Side-chain variants of a minibinder against an HxlR-type helix-turn-helix protein

The site on this HTH hxlR-type domain-containing protein from Actinomycetota posed a problem of mixed chemistry. Prolines, glycines, leucines and a tryptophan lay among charged side chains, so a binder had to cover nonpolar surface while leaving those charges solvated or paired. All structures and binding effects described here, however plausible, were computed rather than measured.

Target sequence: MAVLGEPWTALILRDLFIGVTRFDALNAHLGVSRKVLTLRLSRLLDDEIVVKRAYAHRPERFDYILTAKGWQLCDILLAISAWGDQWTTSDAGPPALLHHRRCNHLTTAEIRCSHCGEPLHAADTEVTPLR

Starting binder sequence: SLMGDLDEIEKQAKALQKKLAKAKPKEYKQVEKEAVKIMNQIQAVMEKIKKEKNKKERARLVAKYFMILIVMYYLYNEIQALLAQ

Predicted complex (target, then binder):
């Protein structure tokens, strides 16, 4: 099963993305049970989506840090938010704004063709299975 | 049936979304608790979907399951934004 298909995993990644990186903080912010949080973080460690970084000893305490693989999964979350902002936003507007540091503008995620750079839409594609 | 369970969970998620749209600030914590309950139901159904042997039926279940996860991801973000105010 794809890692994003496990319940809570996307919300954990979103919290790591916004800087909530410690077990007790994740547990409190999400309301997920400690047992489930342990299982999800263990899977993220095993799949090399996150790593632990010690910030205290006796007892050891850790930050959970996104790897390059983990940050690329967060790109999928940006696409989900873009879809949600367009199709499910209430009168209150979107829950958050996305700032692009490089160009210093508010932005939204777009999918582009790796070859020509133009917007890529699923309706303009054809899938050829290899197996 | 598992598809029926997923249909019921989807109805609960949509109802909670409408409830949040009308909720007053003192109600946001209760809405969050209801969202946690929905996530627990999703977890229980997912464990049963893993056991489905029919490939075609499992693909249908997984597709519906992922759509519900997307709805819950965005709804949870909305709840968390309101609680942070």
């Amino acid at each position: 099963m794809a890692v994003l298909g496990e319940p809570w995993t996307a919300l954990i990644l979103r919290d790591l993305f916004i800087g909530v990186t410690r077990f007790d903080a994740l547990n409190a912010h999400l309301g997920v049970s400690r047992k489930v949080l342990t299982l999800r973080l263990s899977r993220l460690l095993d799949d090399e989506i996150v790593v632990k970084r010690a910030y205290a000893h006796r007892p050891e305490r850790f930050d959970y840090i996104l790897t390059a693989k983990g940050w690329q999964l967060c790109d999928i979350l940006l696409a989900i938010s873009a879809w949600g902002d367009q199709w499910t936003t209430s009168d209150a507007g979107p829950p958050a704004l996305l700032h692009h540091r490089r160009c210093n503008h508010l932005t939204t995620a777009e999918i582009r063709c790796s070859h020509c750079g133009e917007p890529l839409h699923a309706a303009d594609t054809e899938v050829t299975p290899l197996r | 049936s598992l598809m029926g369970d997923l249909d019921e969970i989807e109805k609960q998620a949509k109802a909670l979304q409408k409830k949040l749209a009308k909720a007053k600030p003192k109600e946001y914590k209760q809405v969050e608790k209801e969202a946690v309950k929905i996530m627990n139901q999703i977890q229980a159904v997912m464990e049963k979907i893993k056991k489905e042997k029919n490939k075609k039926e499992r693909a249908r279940l997984v597709a519906k399951y992922f759509m519900i996860l997307i709805v819950m991801y965005y709804l949870y973000n909305e709840i968390q934004a309101l609680l942070a105010q």

The 85-residue binder met the target through helices 2 and 3. Each design was made from the template, the best design up to that point, and all mutations were in the binder.

1. M39→G/K50→T/Y74→E/Y76→E altered both helices. M39 had rested on target P7 and W8, and K50 had formed a salt bridge with target E6. Y74 had hydrogen-bonded to target D85 and T89, while Y76 had covered target W8, L11 and L30. With the template as baseline, the mutations sharply lowered predicted affinity. No reliable pose emerged. Lost packing, added negative charge and a helix-weakening glycine may all have contributed, and the starting design remained the template.

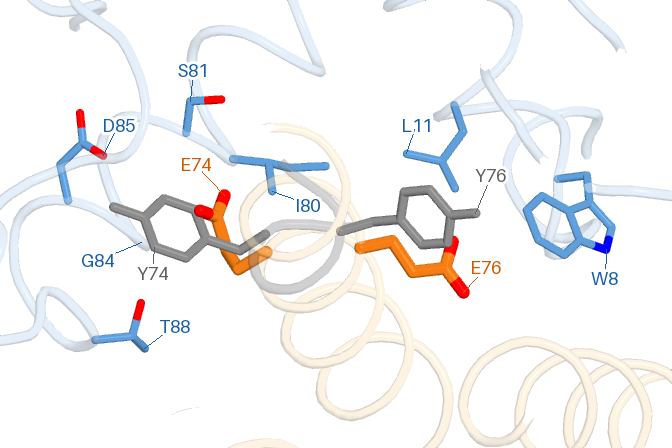
Y74→E and Y76→E near target W8, L11, G84 and D85, with old side chains in gray, new ones in orange and target residues in blue. In every panel, a dashed line is a polar contact in that particular model; the discussion ignores those that don't recur across predictions.

2. M46→R/K50→Q/Y73→R/Y74→A again replaced K50 and Y74, along with M46, which had touched target M1, and Y73, which had sat among target A10, L11, R14, L77 and I80. The predicted direction for binding was steeply downward. The complex could not be modelled with confidence, and the design was set aside. Arginine at 73 plausibly suited neither the nonpolar patch nor the charge of target R14, although its effect was not isolated.

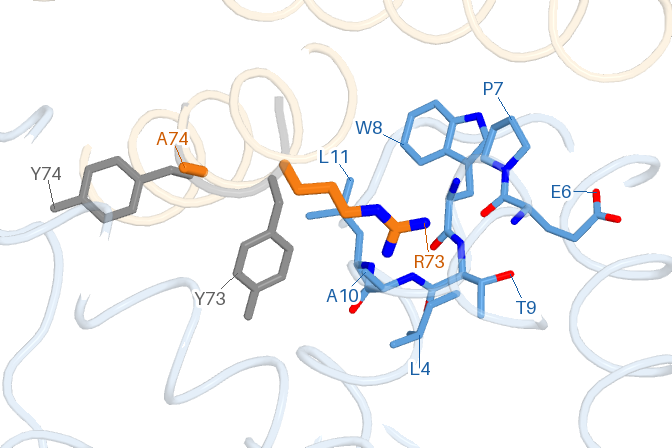
Y73→R and Y74→A, laid onto the template's pose, with target P7, W8, A10 and L11.

3. M46→Y replaced the helix 2 methionine that had lain against target M1. Predicted binding improved, and this design became the template. Y46 packed against target E6 and P7, while binder K50 lost its salt bridge to that glutamate. A broad ring against proline probably outweighed the lost ion pair.

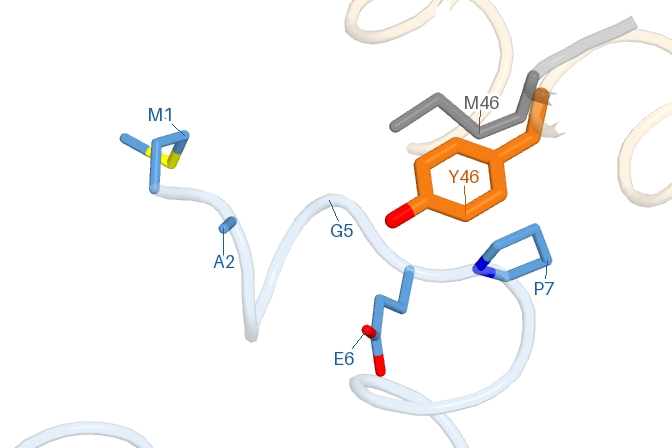
M46→Y beside target M1, E6 and P7.

4. Y46→G removed the ring lying on target E6 and P7. Relative to the template, computed affinity decreased, so Y46 was kept. G46 made no lasting contact, and although the K50 salt bridge returned, binder E47 came close to the like-charged target E6. Lost ring packing and glycine's poor helix propensity were likely causes.

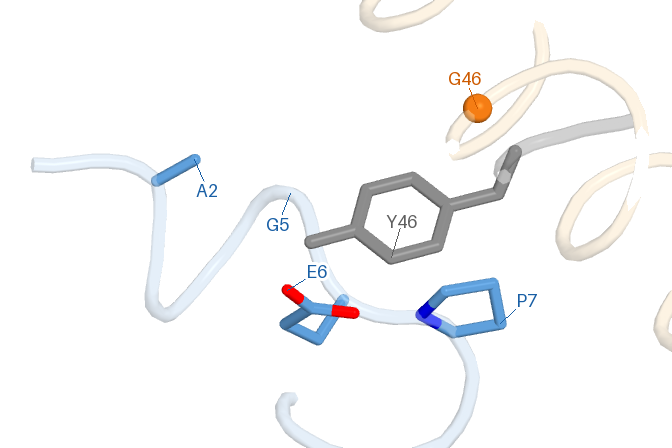
Y46→G opposite target G5, E6 and P7.

5. Y76→E changed a helix 3 tyrosine that had covered target W8, L11 and L30 and hydrogen-bonded to the L30 backbone. The predicted outcome for binding was essentially no change, and the template stood. E76 retained only the contact with target L11. The contacts did not explain why the loss cost so little.

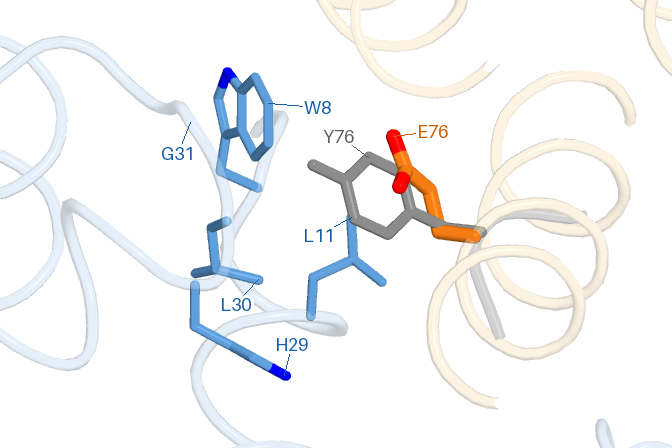
Y76→E among target W8, L11 and L30.

6. V36→Y enlarged a helix 2 residue that had touched target W8 and G31. Against the template, it lowered predicted affinity and was not retained. Y36 reached the same partners, but binder Y76 lost both its packing and its hydrogen bond with target L30. The larger ring may have crowded this part of the interface.

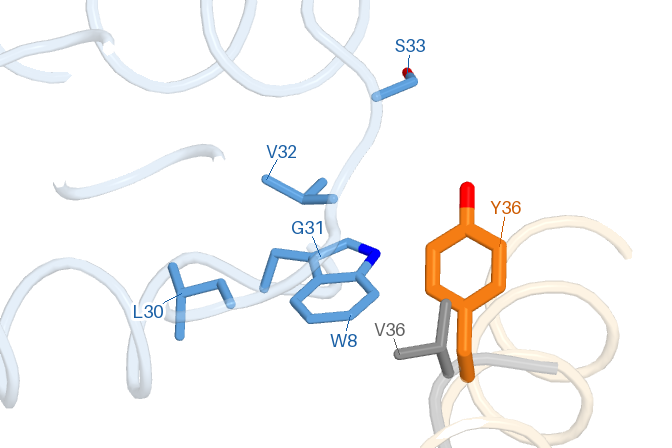
Binder V36→Y beside target W8, L30 and G31.

7. Y74→T shortened a helix 3 residue that had spanned target S81, G84, D85, T88 and P95, with hydrogen bonds to D85 and T89. Modelled binding moved in neither direction, and Y74 stayed. T74 touched only target G84, and binder Q43, I70 and N77 also lost contacts. This tolerance was not evident from the structure.

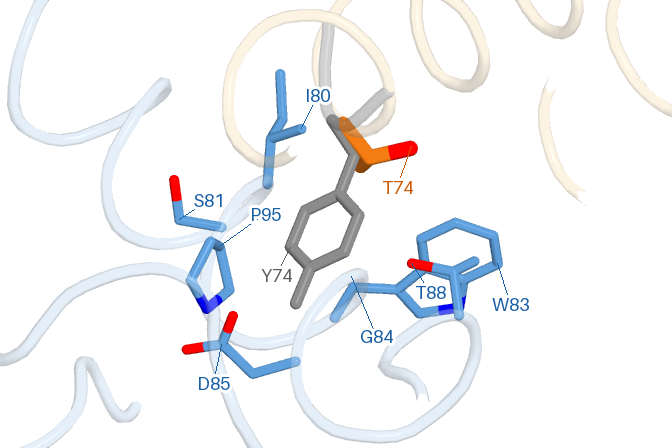
Y74→T facing target S81, G84, D85, T88 and P95.

8. V36→E/Q43→R/F66→Y/E78→N involved both helices. Binder V36 had touched target W8 and G31, and Q43 had met target P7 and hydrogen-bonded to target R40. F66 had grazed target M1, and E78 had rested on target P95. Predicted binding deteriorated greatly, and the template was kept. R43 now placed a positive charge near target R40, E36 lost target W8, Y66 reached target G5, and N78 stayed on target P95. Repulsion and weaker nonpolar packing were plausible but inseparable causes.

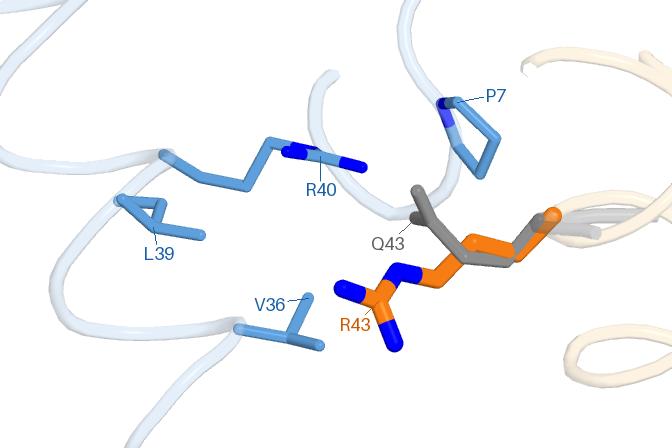
Q43→R near target P7, V36 and R40.

9. E32→F replaced a helix 2 glutamate that had only brushed target H29. With the template as reference, predicted affinity increased, and F32 was carried forward. The ring lay on target L30 and G31. Glycine leaves its backbone accessible to a flat side chain, so phenylalanine probably buried surface that glutamate had left open.

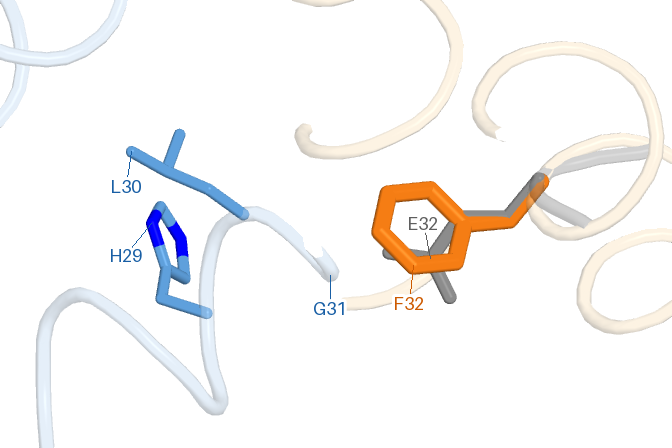
E32→F beside target H29, L30 and G31.

10. Q43→E put a charge on the helix 2 residue that had touched target P7 and hydrogen-bonded to target R40. The computed result was no appreciable change in binding, and the template stood. E43 contacted target P7 and V36 and formed a salt bridge with target R40. The cost of desolvating the carboxylate may have offset the pairing.

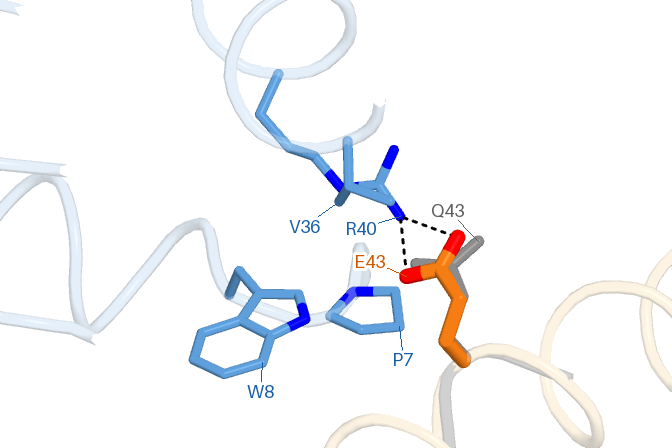
Q43→E near target P7, V36 and R40.

11. V36→Y was made in the F32 template, where the valine had touched only target G31. It lowered predicted affinity from that baseline, so valine stayed. Y36 added a contact with target W8, but binder Y65 lost target M1 and P7. As in design 6, bulk here appeared to disturb packing elsewhere.

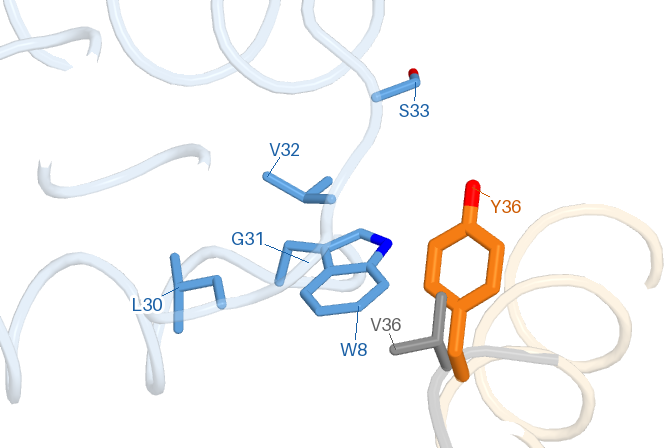
Binder V36→Y with target W8, G31 and V32.

12. N77→L replaced a helix 3 asparagine in marginal contact with target L11, R14, S81 and P95. Predicted binding showed no clear shift, leaving the template unchanged. The leucine settled against target R14 and P95. Their methylene groups suited a nonpolar neighbour, but apparently offered too little to matter alone.

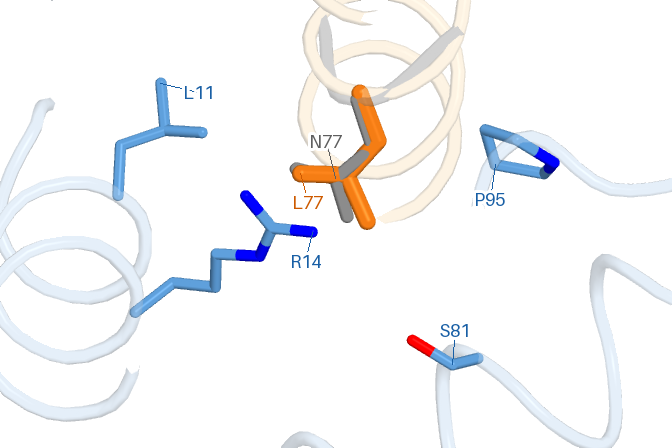
N77→L among target L11, R14, S81 and P95.

13. Q43→E/V62→K/Y65→L/N77→L combined the mutations of designs 10 and 12 with two in helix 3. V62 had touched target M1, while Y65 had covered target M1, G5 and P7 and hydrogen-bonded to the G5 backbone. Modelled binding improved, and this design became the template. E43 paired with target R40, and binder L77 met target R14 and P95, whereas K62 and L65 scarcely reached the target. Binder M39 and L69 gained contacts with target P7, and F66 with target L4. A subtle reseating of the helices may have helped, but no single mutation could be credited.

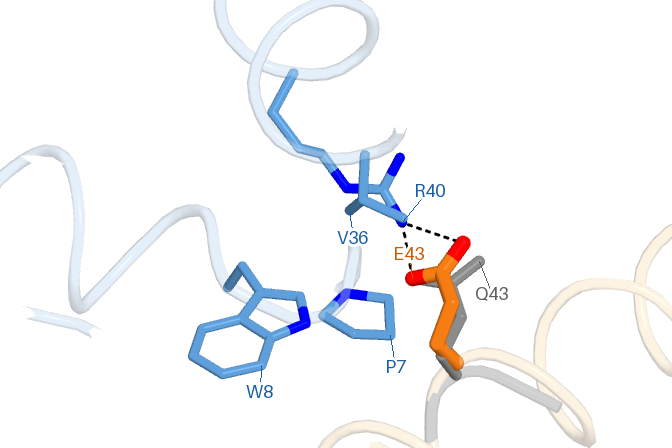
Q43→E with target P7, W8, V36 and R40.

14. L69→Q introduced an amide in helix 3 where leucine had lain on target G5 and P7. Expected affinity was maintained relative to the template, which kept L69. Q69 hydrogen-bonded to the backbone of target G5, while binder M39 and F66 lost their newly gained contacts. The polar bond may have roughly compensated for the packing.

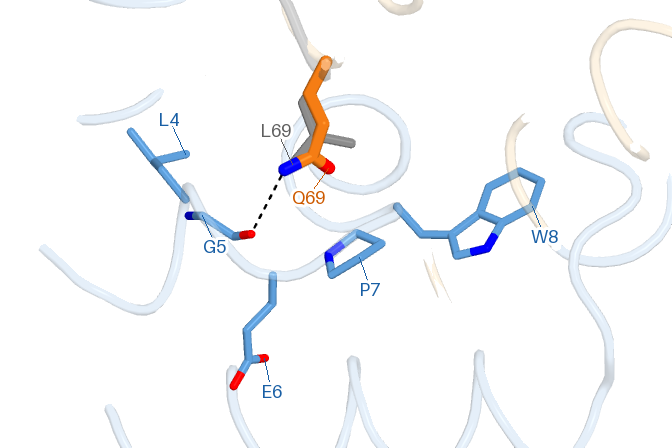
L69→Q beside target L4, G5 and P7.

15. E43→L/A63→L/L77→F/E78→D altered both helices. E43 had paired with target R40, and A63 had grazed target M1. Binder L77 had met target R14 and P95, and E78 had shared that proline. The predicted outcome was a decline in binding, and the design was dropped. L43 touched target P7 and V36 but could form no salt bridge, and L63 found no stable partner. F77 added target A96, while D78 nearly lost target P95. Leaving target R40 unpaired was one possible cause among several.

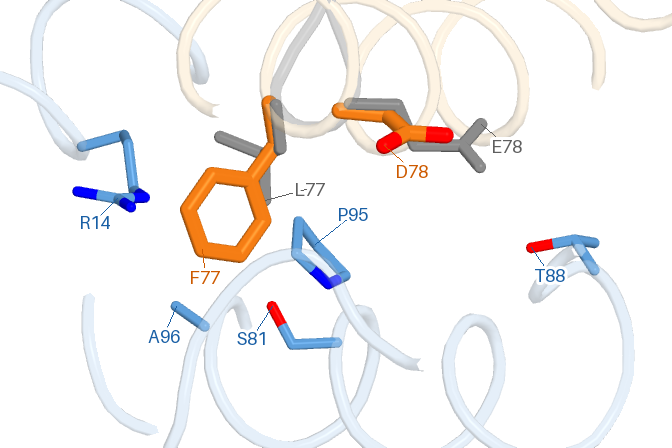
Binder L77→F and E78→D near target R14, P95 and A96.

16. Y73→F removed the hydroxyl from the helix 3 ring seated among target A10, L11, R14, L77 and I80. It held predicted affinity at the template's level, and Y73 was retained. F73 had the same partners, suggesting that the ring supplied the interaction and the hydroxyl added little.

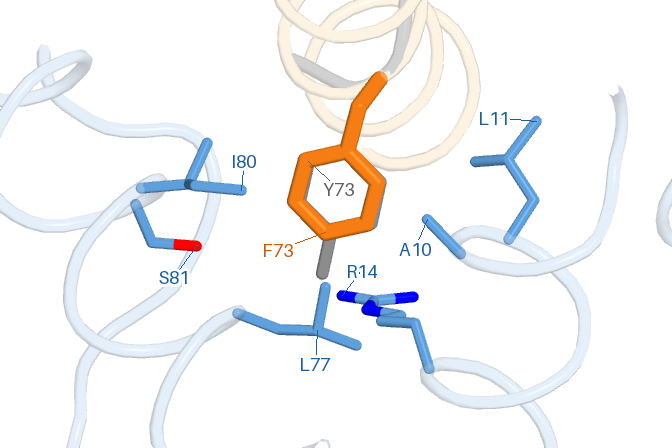
Y73→F among target A10, L11, R14, L77 and I80.

Design 13 ranked best overall, with predicted binding far better than that of the start. It carried E32→F/Q43→E/M46→Y/V62→K/Y65→L/N77→L, and its interface was modelled with confidence.

Final binder sequence: SLMGDLDEIEKQAKALQKKLAKAKPKEYKQVFKEAVKIMNQIEAVYEKIKKEKNKKERARLKAKLFMILIVMYYLYLEIQALLAQ

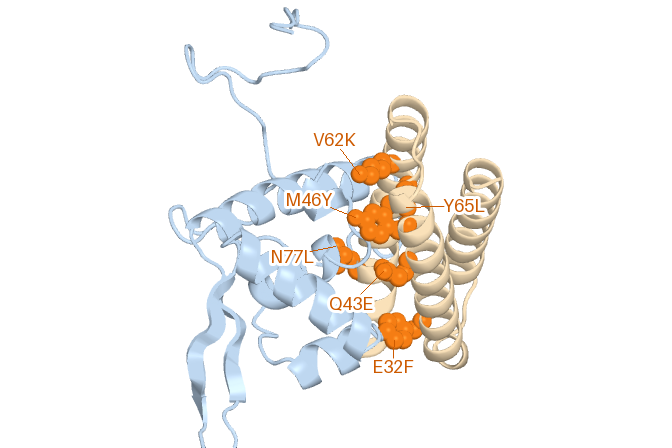
The final complex, with the target in pale blue, the binder in pale orange and side chains differing from the start as orange spheres.

On helix 2, the predictions favored aromatic rings at binder position 46, against target E6 and P7, and at 32, against target L30. Each was supported by a single mutation. They also favored compact valine over tyrosine at 36, and accepted glutamine or glutamate at 43 as a partner for target R40.

On helix 3, either tyrosine or phenylalanine at 73 filled the patch around target L11 and I80. Position 69 accepted leucine or glutamine, and 77 accepted asparagine or leucine. Binder Y74 and Y76 made broad contacts, yet each tolerated an individual replacement, while K62 and L65 were favored only as part of a combination. The predictions disfavored glycine at 46 and bulk at 36. Less certainly, because the evidence came from grouped mutations, they argued against arginine or leucine facing target R40, a charge at 73, and removing several packing side chains at once.